The target was the ChsH2 C-terminal OB-fold domain-containing protein from Pseudomonadota.

Target sequence: MSQGPEAQFHEYLQEGRFMIQRSKTDGRYVFYPRMVNPHTNEDDLEWVEASGEAIVYATTTTSRRPEQGGNYNVALVDLAEGPRMMARVVDVDPDDVAIGMKLKARIGDINGKPVVLFAPKEGA

Starting nanobody, numbered sequentially along the chain: EVQLVESGGGLVQPGRSLTLSCAASGFTSDNIRMGWYRQAPGKQRELVAAIFRTLSFYADSVKGRFTISRDNAKNSIYLQMNSLRPEDTALYYCAAEDLGYDDQYWGQGTQVTVSS

Predicted complex (target, then binder):
């Protein structure tokens, strides 16, 4: 039984793969996962592995008590392929995440669930 | 009104280099991602390289051989194509995407032919 595109994305994450969609018609990339391409109104999307390269577009710190894990980042990031996505930036103080910071994706784990995390890219 | 003008295409021998240029006009925002797509006969269009602020993207088939750059003063992007192969033969399109409005603009294309 086939699953919807969001469920398929999650399955890829469980396999350790950060996958995004690309139009077979014009080569444009799409994220959030979709059944129908919003630009063409066609079922022309295919899954491809993302480069993992991104830049911080917007950022905020979410406050959390130390016993619950402390403060953490929530950001909007622009993927090198074009799409903008909400993500957590890690391996840096949440307050030090800056607009324009270069990032690299990896698959991490939050509360037992695989997720895409972004970390500062070395040598930026 | 937005206009994209490509130049620099041509016929070259394998192993040689070309530089493609794309001059942009009509944009009033700095939220513009620009890049190069290519389409070979019988193949689908693919993103080759793109640049937004300091972030660059390259297709795996061109990494290490192609370099995208931007000249903000001239509102232009460039694609330096080194070590060209017959497989790089395609019509190369300049494209611009306004990330705030999810709009995409295309140039008319410039032909690159790599002949062995």
């Amino acid at each position: 039984m086939s699953q919807g595109p969001e469920a398929q994305f999650h399955e890829y994450l469980q396999e350790g793969r950060f996958m995004i969609q690309r139009s077979k018609t014009d080569g444009r990339y799409v994220f959030y996962p979709r059944m129908v391409n919003p630009h063409t109104n066609e079922d022309d999307l295919e899954w491809v592995e993302a480069s993992g390269e991104a830049i911080v577009y917007a950022t905020t710190t979410t406050s959390r008590r130390p016993e619950q894990g402390g403060n953490y980042n929530v950001a909007l990031v622009d993927l090198a392929e074009g799409p903008r996505m909400m993500a957590r930036v890690v391996d840096v103080d949440p307050d030090d995440v800056a607009i324009g910071m270069k990032l690299k994706a990896r698959i991490g784990d939050i509360n037992g669930k695989p997720v895409v995390l972004f970390a500062p890219k070395e040598g930026a | 009104e937005v206009q994209l003008v490509e130049s620099g295409g041509g016929l070259v021998q394998p192993g040689r280099s070309l530089t493609l240029s794309c001059a942009a006009s009509g944009f009033t925002s700095d939220n513009i991602r620009m890049g190069w797509y290519r389409q070979a006969p019988g193949k689908q269009r693919e993103l080759v390289a793109a640049i937004f602020r300091t972030l660059s993207f390259y297709a795996d088939s061109v990494k290490g051989r192609f370099t995208i750059s931007r000249d903000n003063a001239k509102n232009s992007i460039y694609l330096q194509m080194n070590s060209l192969r017959p497989e790089d033969t395609a019509l190369y399109y300049c494209a611009a995407e306004d990330l705030g409005y999810d709009d995409q603009y295309w140039g008319q294309g410039t032909q690159v032919t790599v002949s062995s």

All structures and outcomes here came from computation, and none was measured in an experiment.

## Mutant 1: L55T, D102N, Q104I

The first mutant combined L55T in the binder's CDR2 loop with D102N and Q104I in CDR3. Its parent, the starting nanobody, could not be placed reliably on the target, so the old residues had no assignable contacts.

The mutant was predicted to bind worse and was set aside. Its placement was also uncertain, and the effects of shortening the leucine, removing a charge and adding a hydrophobic side chain could not be separated.

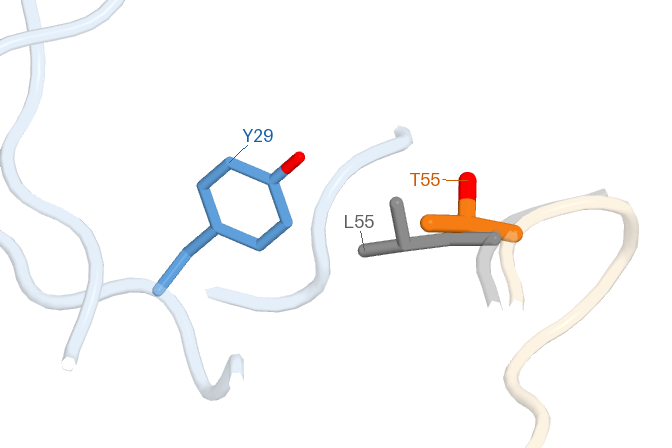
Binder substitution L55T near target Y29, with the parent laid onto the new pose, the old side chain in gray, the new one in orange and the target in blue. Each close-up shows one of several predicted models, with close polar atoms joined by dashes; the text follows the consensus of the predictions, so the two can differ.

## Mutant 2: N31H, F57Y, E97D

Each binding loop took a substitution: N31H in CDR1, F57Y in CDR2 and E97D in CDR3. What the original residues touched was unknown.

Predicted binding was worse, and the parent stayed. F57Y only added a hydroxyl and E97D only shortened an acid, while N31H introduced a ring, but no dependable pose showed which mattered.

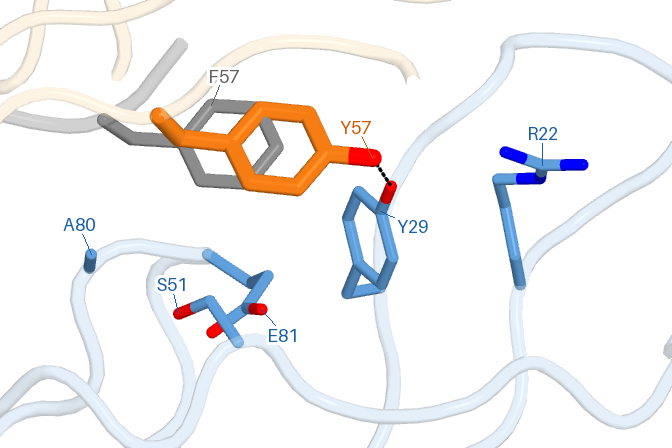
F57Y on the binder, with target R22, Y29, S51, A80 and E81.

## Mutant 3: F52D, F57I, D102S

F52D and F57I removed both aromatic rings from the binder's CDR2, and D102S took an acid out of CDR3. None of the three old residues had a known partner.

This combination was also predicted to bind worse, with no clear docking position. Trading a ring for a charged aspartate may have cost useful nonpolar surface, though that substitution was never tried alone.

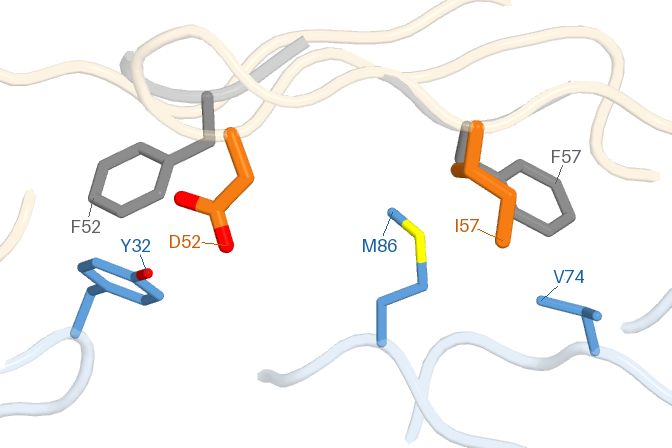
Binder substitutions F57I and F52D with target Y32, V74 and M86, the parent overlaid on the new pose.

## Mutant 4: L55K, S56G, F57Y

Three consecutive CDR2 residues, their contacts undefined, changed together through L55K, S56G and F57Y.

The parent was kept, as the mutant was predicted to bind worse. Lysine put a charge in place of a hydrophobic group and glycine may have loosened the loop, but the model was too uncertain to support either explanation.

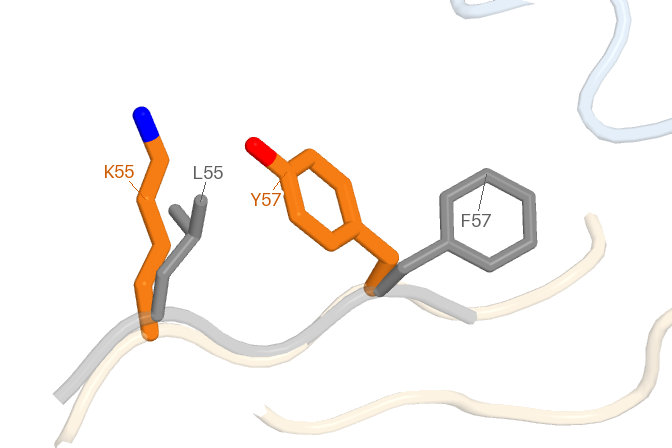
L55K and F57Y on the binder, with the parent superimposed on the new pose and no target residue near enough to draw.

## Mutant 5: L55R, D102G, D103T

L55R added a positive charge to CDR2, while D102G and D103T removed neighboring acids from CDR3. The old side chains had no established contacts.

The result was worse predicted binding and another unresolved pose. A sizable shift toward positive charge did not appear to help, at least at these positions.

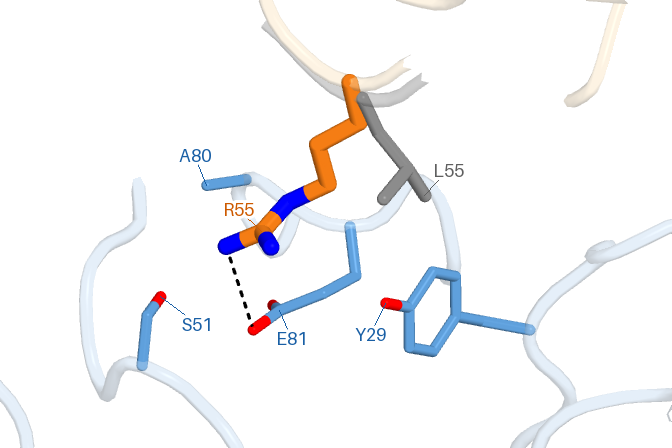
Binder substitution L55R with target Y29, S51, A80 and E81, the parent laid onto the new pose.

## Mutant 6: E97Y

E97Y exchanged a glutamate at the base of CDR3, with no known target partner, for a bulky aromatic residue.

On its own, it was predicted to make binding worse. No trustworthy contacts explained this. Both it and the earlier E97D might have disturbed how the loop was supported.

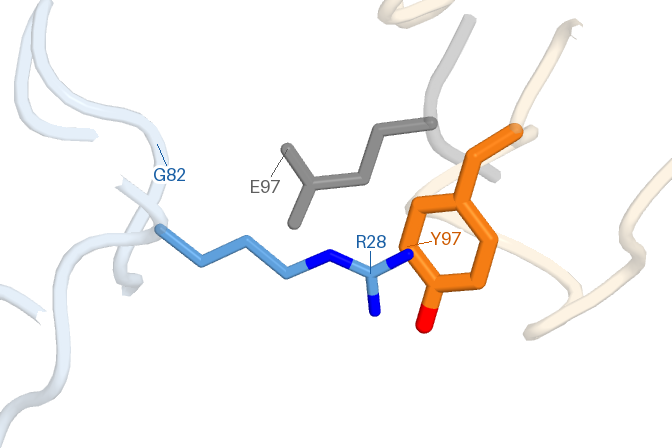
E97Y on the binder, with target R28 and G82.

## Mutant 7: F52V, F57R, D102G

The starting design next received F52V and F57R in CDR2 and D102G in CDR3, at positions whose contacts were still undetermined.

Like mutant 3, which altered the same sites, this one was predicted to bind worse and could not be placed with confidence. Both lost hydrophobic bulk from CDR2, a possible shared cause.

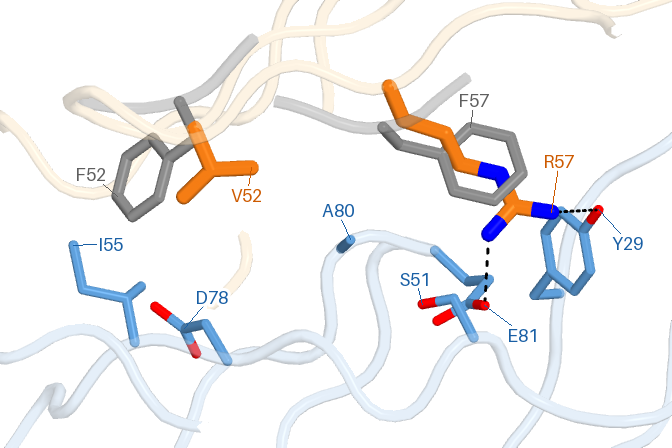
Binder substitutions F57R and F52V, with target Y29, S51, I55, D78, A80 and E81.

## Mutant 8: T54V

T54V replaced a hydroxyl in CDR2 with a methyl group, keeping nearly the same shape. The threonine's partners, if any, were unknown.

The valine version was predicted to bind worse. Its contacts could not be read either, but so small a change suggested that the hydroxyl was useful, perhaps for hydrogen bonding within the loop or to water.

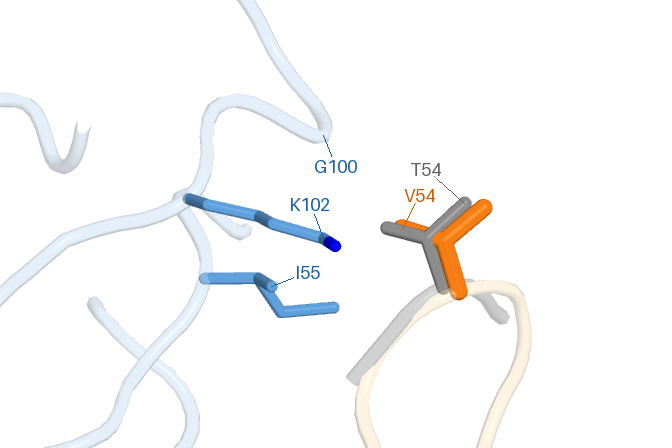
T54V on the binder, with target I55, G100 and K102.

## Mutant 9: R53W

One position earlier, R53W swapped a flexible, charged arginine of uncertain role for a broad, rigid ring system.

Binding was predicted to be worse, so arginine stayed. Either the lost charge or the new shape could have been responsible, and there was no reliable structure to distinguish them.

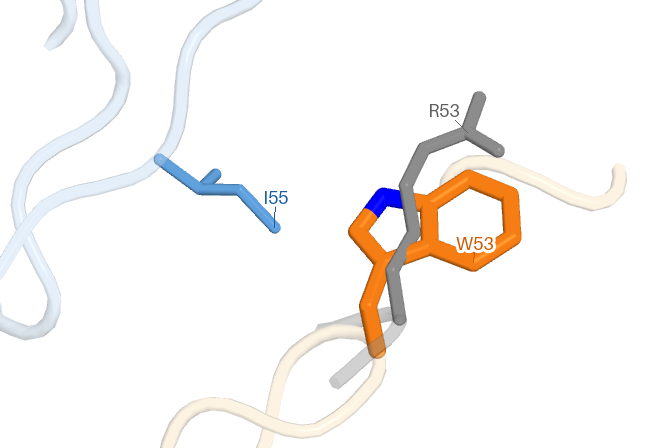
Binder substitution R53W beside target I55.

## Mutant 10: R53W, L55M, D102A

R53W appeared again, now with L55M in CDR2 and D102A in CDR3. The parent offered no firm contacts for any of these sites.

This mutant too was predicted to bind worse than the parent, and its pose remained in doubt. The accompanying substitutions apparently did not offset the cost of tryptophan.

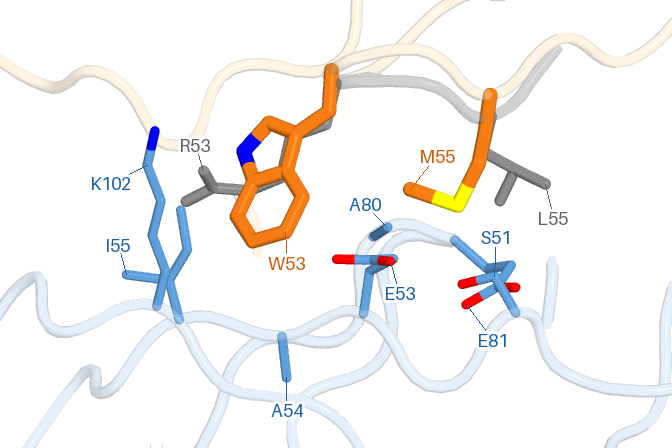
L55M and R53W on the binder, with target residues including E53, A54, I55 and A80 and the parent overlaid on the new pose.

## Mutant 11: T54S

T54S kept the hydroxyl of the CDR2 threonine, whose contacts were unresolved, and removed its methyl group.

Predicted binding was essentially unchanged, and the parent was retained. Although no clear pose emerged, the comparison with valine was informative: binder position 54 seemed to depend more on its hydroxyl than on its branched shape.

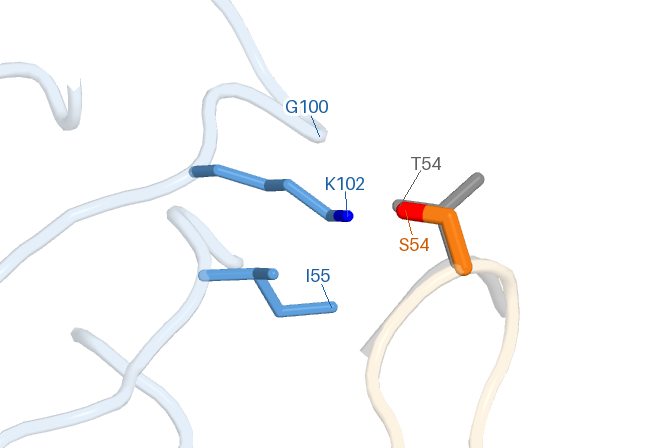
Binder substitution T54S, with target I55, G100 and K102.

## Mutant 12: F57K

F57K put a lysine in place of a CDR2 phenylalanine that had no defined partner.

The mutant was predicted to bind worse and yielded no usable contacts. As the first substitution to isolate this position, it suggested that a nonpolar ring suited the site better than a flexible, charged chain.

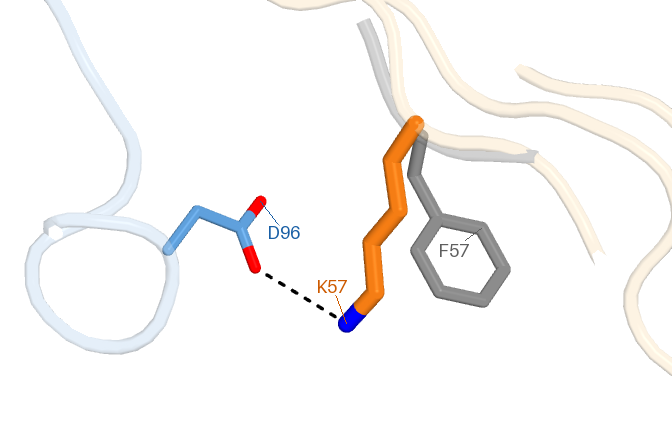
F57K on the binder with target D96, the parent superimposed on the new pose.

## Mutant 13: D102Y

D102Y turned a small CDR3 acid into a large, neutral aromatic residue. What the aspartate touched in the parent could not be determined.

With tyrosine, the nanobody was predicted to bind worse. The uncertain model left it open whether bulk, charge or loop shape was the cause.

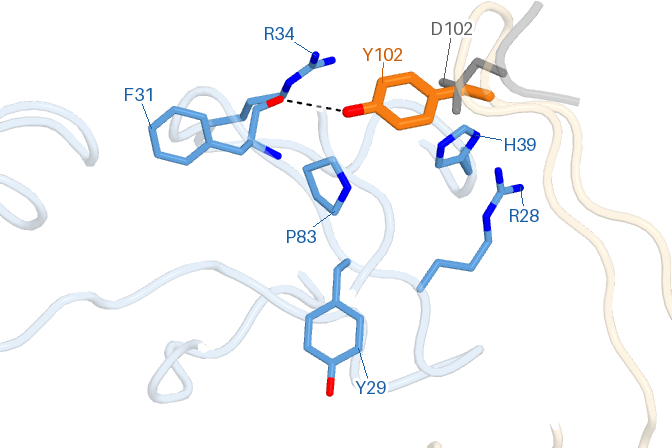
Binder substitution D102Y, with target R28, Y29, F31, R34, H39 and P83.

## Mutant 14: R33Y, R53Q, L55Y

R33Y in CDR1 and R53Q in CDR2 removed two positive charges, while L55Y enlarged the CDR2 leucine. All three old residues lacked assignable contacts.

Once more the prediction was for worse binding, leaving the starting design as the parent. Without a credible pose, the loss could not be traced to any one substitution.

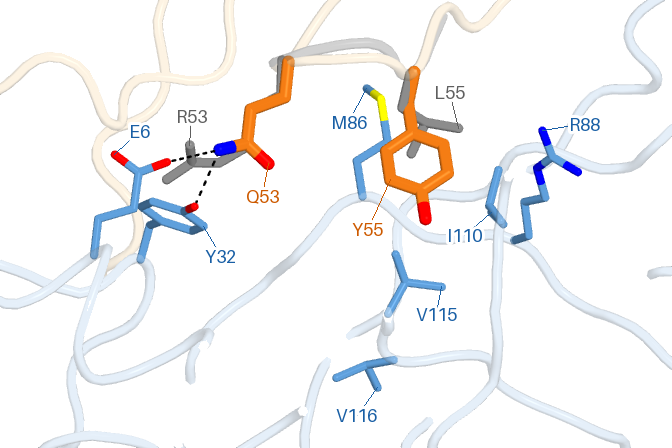
L55Y and R53Q on the binder, with target residues including Y32, M86, R88 and I110 and the parent laid onto the new pose.

## Mutant 15: Q104V

Q104V replaced a polar glutamine near the end of CDR3 with a compact, hydrophobic valine. The glutamine had no identifiable target contact.

This mutant was predicted to bind far better and became the new parent. The complex now had an interpretable pose, with binder V104 resting against target R28. Arginine has a hydrocarbon stretch beneath its charged tip, which may have suited valine, and the branched side chain may also have steadied the loop. The similar Q104I had been part of mutant 1, where either its extra bulk or its companion substitutions could have prevented a gain.

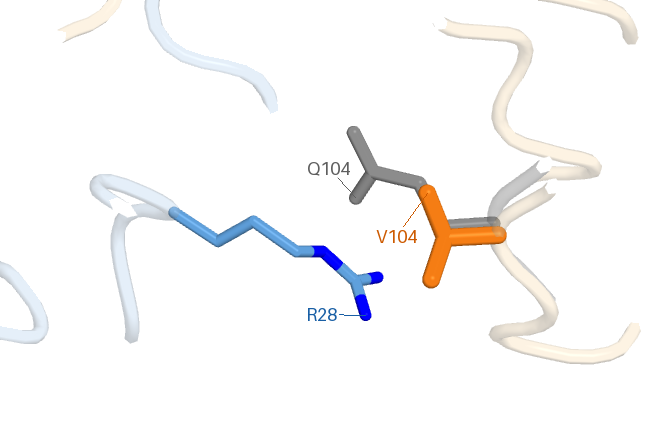
Binder substitution Q104V beside target R28.

## Mutant 16: F52L, L99S, D102N

With Q104V carried forward, the binder received F52L in CDR2 and L99S and D102N in CDR3. In the parent, F52 lay against target I55, and L99 only grazed target D78, G82 and R84. Binder D102 formed a salt bridge with target R28 and a hydrogen bond to target H39.

The mutant was predicted to bind better, and all three substitutions were kept. L52 now packed against target D78, S99 made no consistent contact, and N102 merely brushed target R28 and H39. Elsewhere, the backbone of binder T54 gained a hydrogen bond to target K102, while binder R53 lost its contact with target I55.

The smaller leucine may have let CDR2 settle differently, and serine may have suited a largely exposed site. Still, the contacts did not readily explain a gain that came with losing a salt bridge, and no single substitution could be credited.

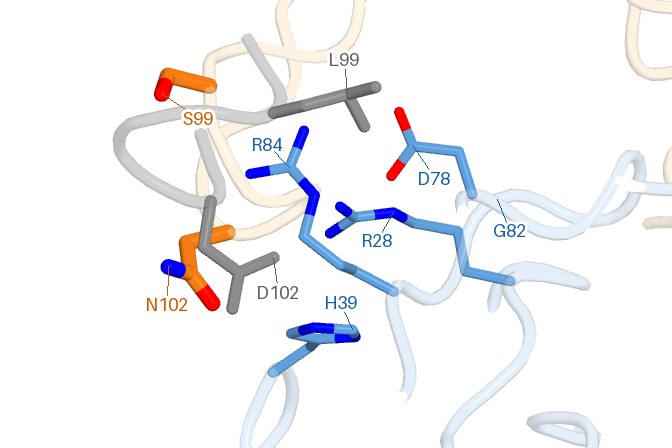
D102N and L99S on the binder, with target R28, H39, D78, G82 and R84.

## The final design

Mutant 16 was the best of the series, carrying F52L, L99S, D102N and Q104V. It was predicted to bind far better than the starting nanobody, with moderate confidence in the modelled interface.

Final sequence: EVQLVESGGGLVQPGRSLTLSCAASGFTSDNIRMGWYRQAPGKQRELVAAILRTLSFYADSVKGRFTISRDNAKNSIYLQMNSLRPEDTALYYCAAEDSGYNDVYWGQGTQVTVSS

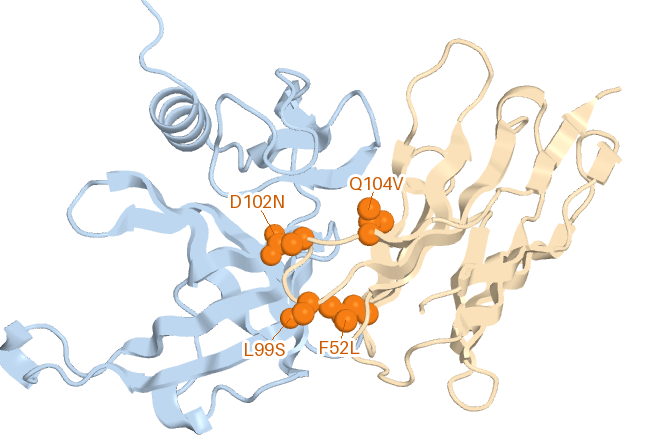
The whole final complex, with the target in pale blue, the binder in pale orange and side chains that differ from the start as orange spheres.

## What this target wants from a binder

The predictions most clearly favored a compact hydrophobic residue at binder position 104, against target R28. Nearby, the binder's aromatic Y101 packed against target H39, G82 and P83. It also hydrogen-bonded through its backbone to target R28 and H39, and made a hydrogen bond to the backbone of target Y29. The binder's framework extended this patch, with Y37 on target G27 and R28, Q44 on K24, R45 on D26 and L47 on Y29. Neither Y101 nor these framework residues were varied, so their value rested on the model alone.

In CDR2, the favored design used nonpolar side chains: L52 against target D78, L55 across target E53, A54, I55 and A80, and F57 on target A80 and E81. Binder position 54 reached target K102 through its backbone and, in the starting design, fared better as threonine or serine than as valine. From CDR1, the long R33 side chain hydrogen-bonded to the backbone of target A80 and E81.

The single substitutions to avoid, judged in the starting design, were R53W, T54V, F57K, E97Y and D102Y. Every mutant that replaced binder L55 was also predicted to bind worse, though each carried other substitutions. Overall, the predictions favored valine at 104, a hydrophobic CDR2 face and a small hydroxyl-bearing residue at 54, without requiring a salt bridge from position 102.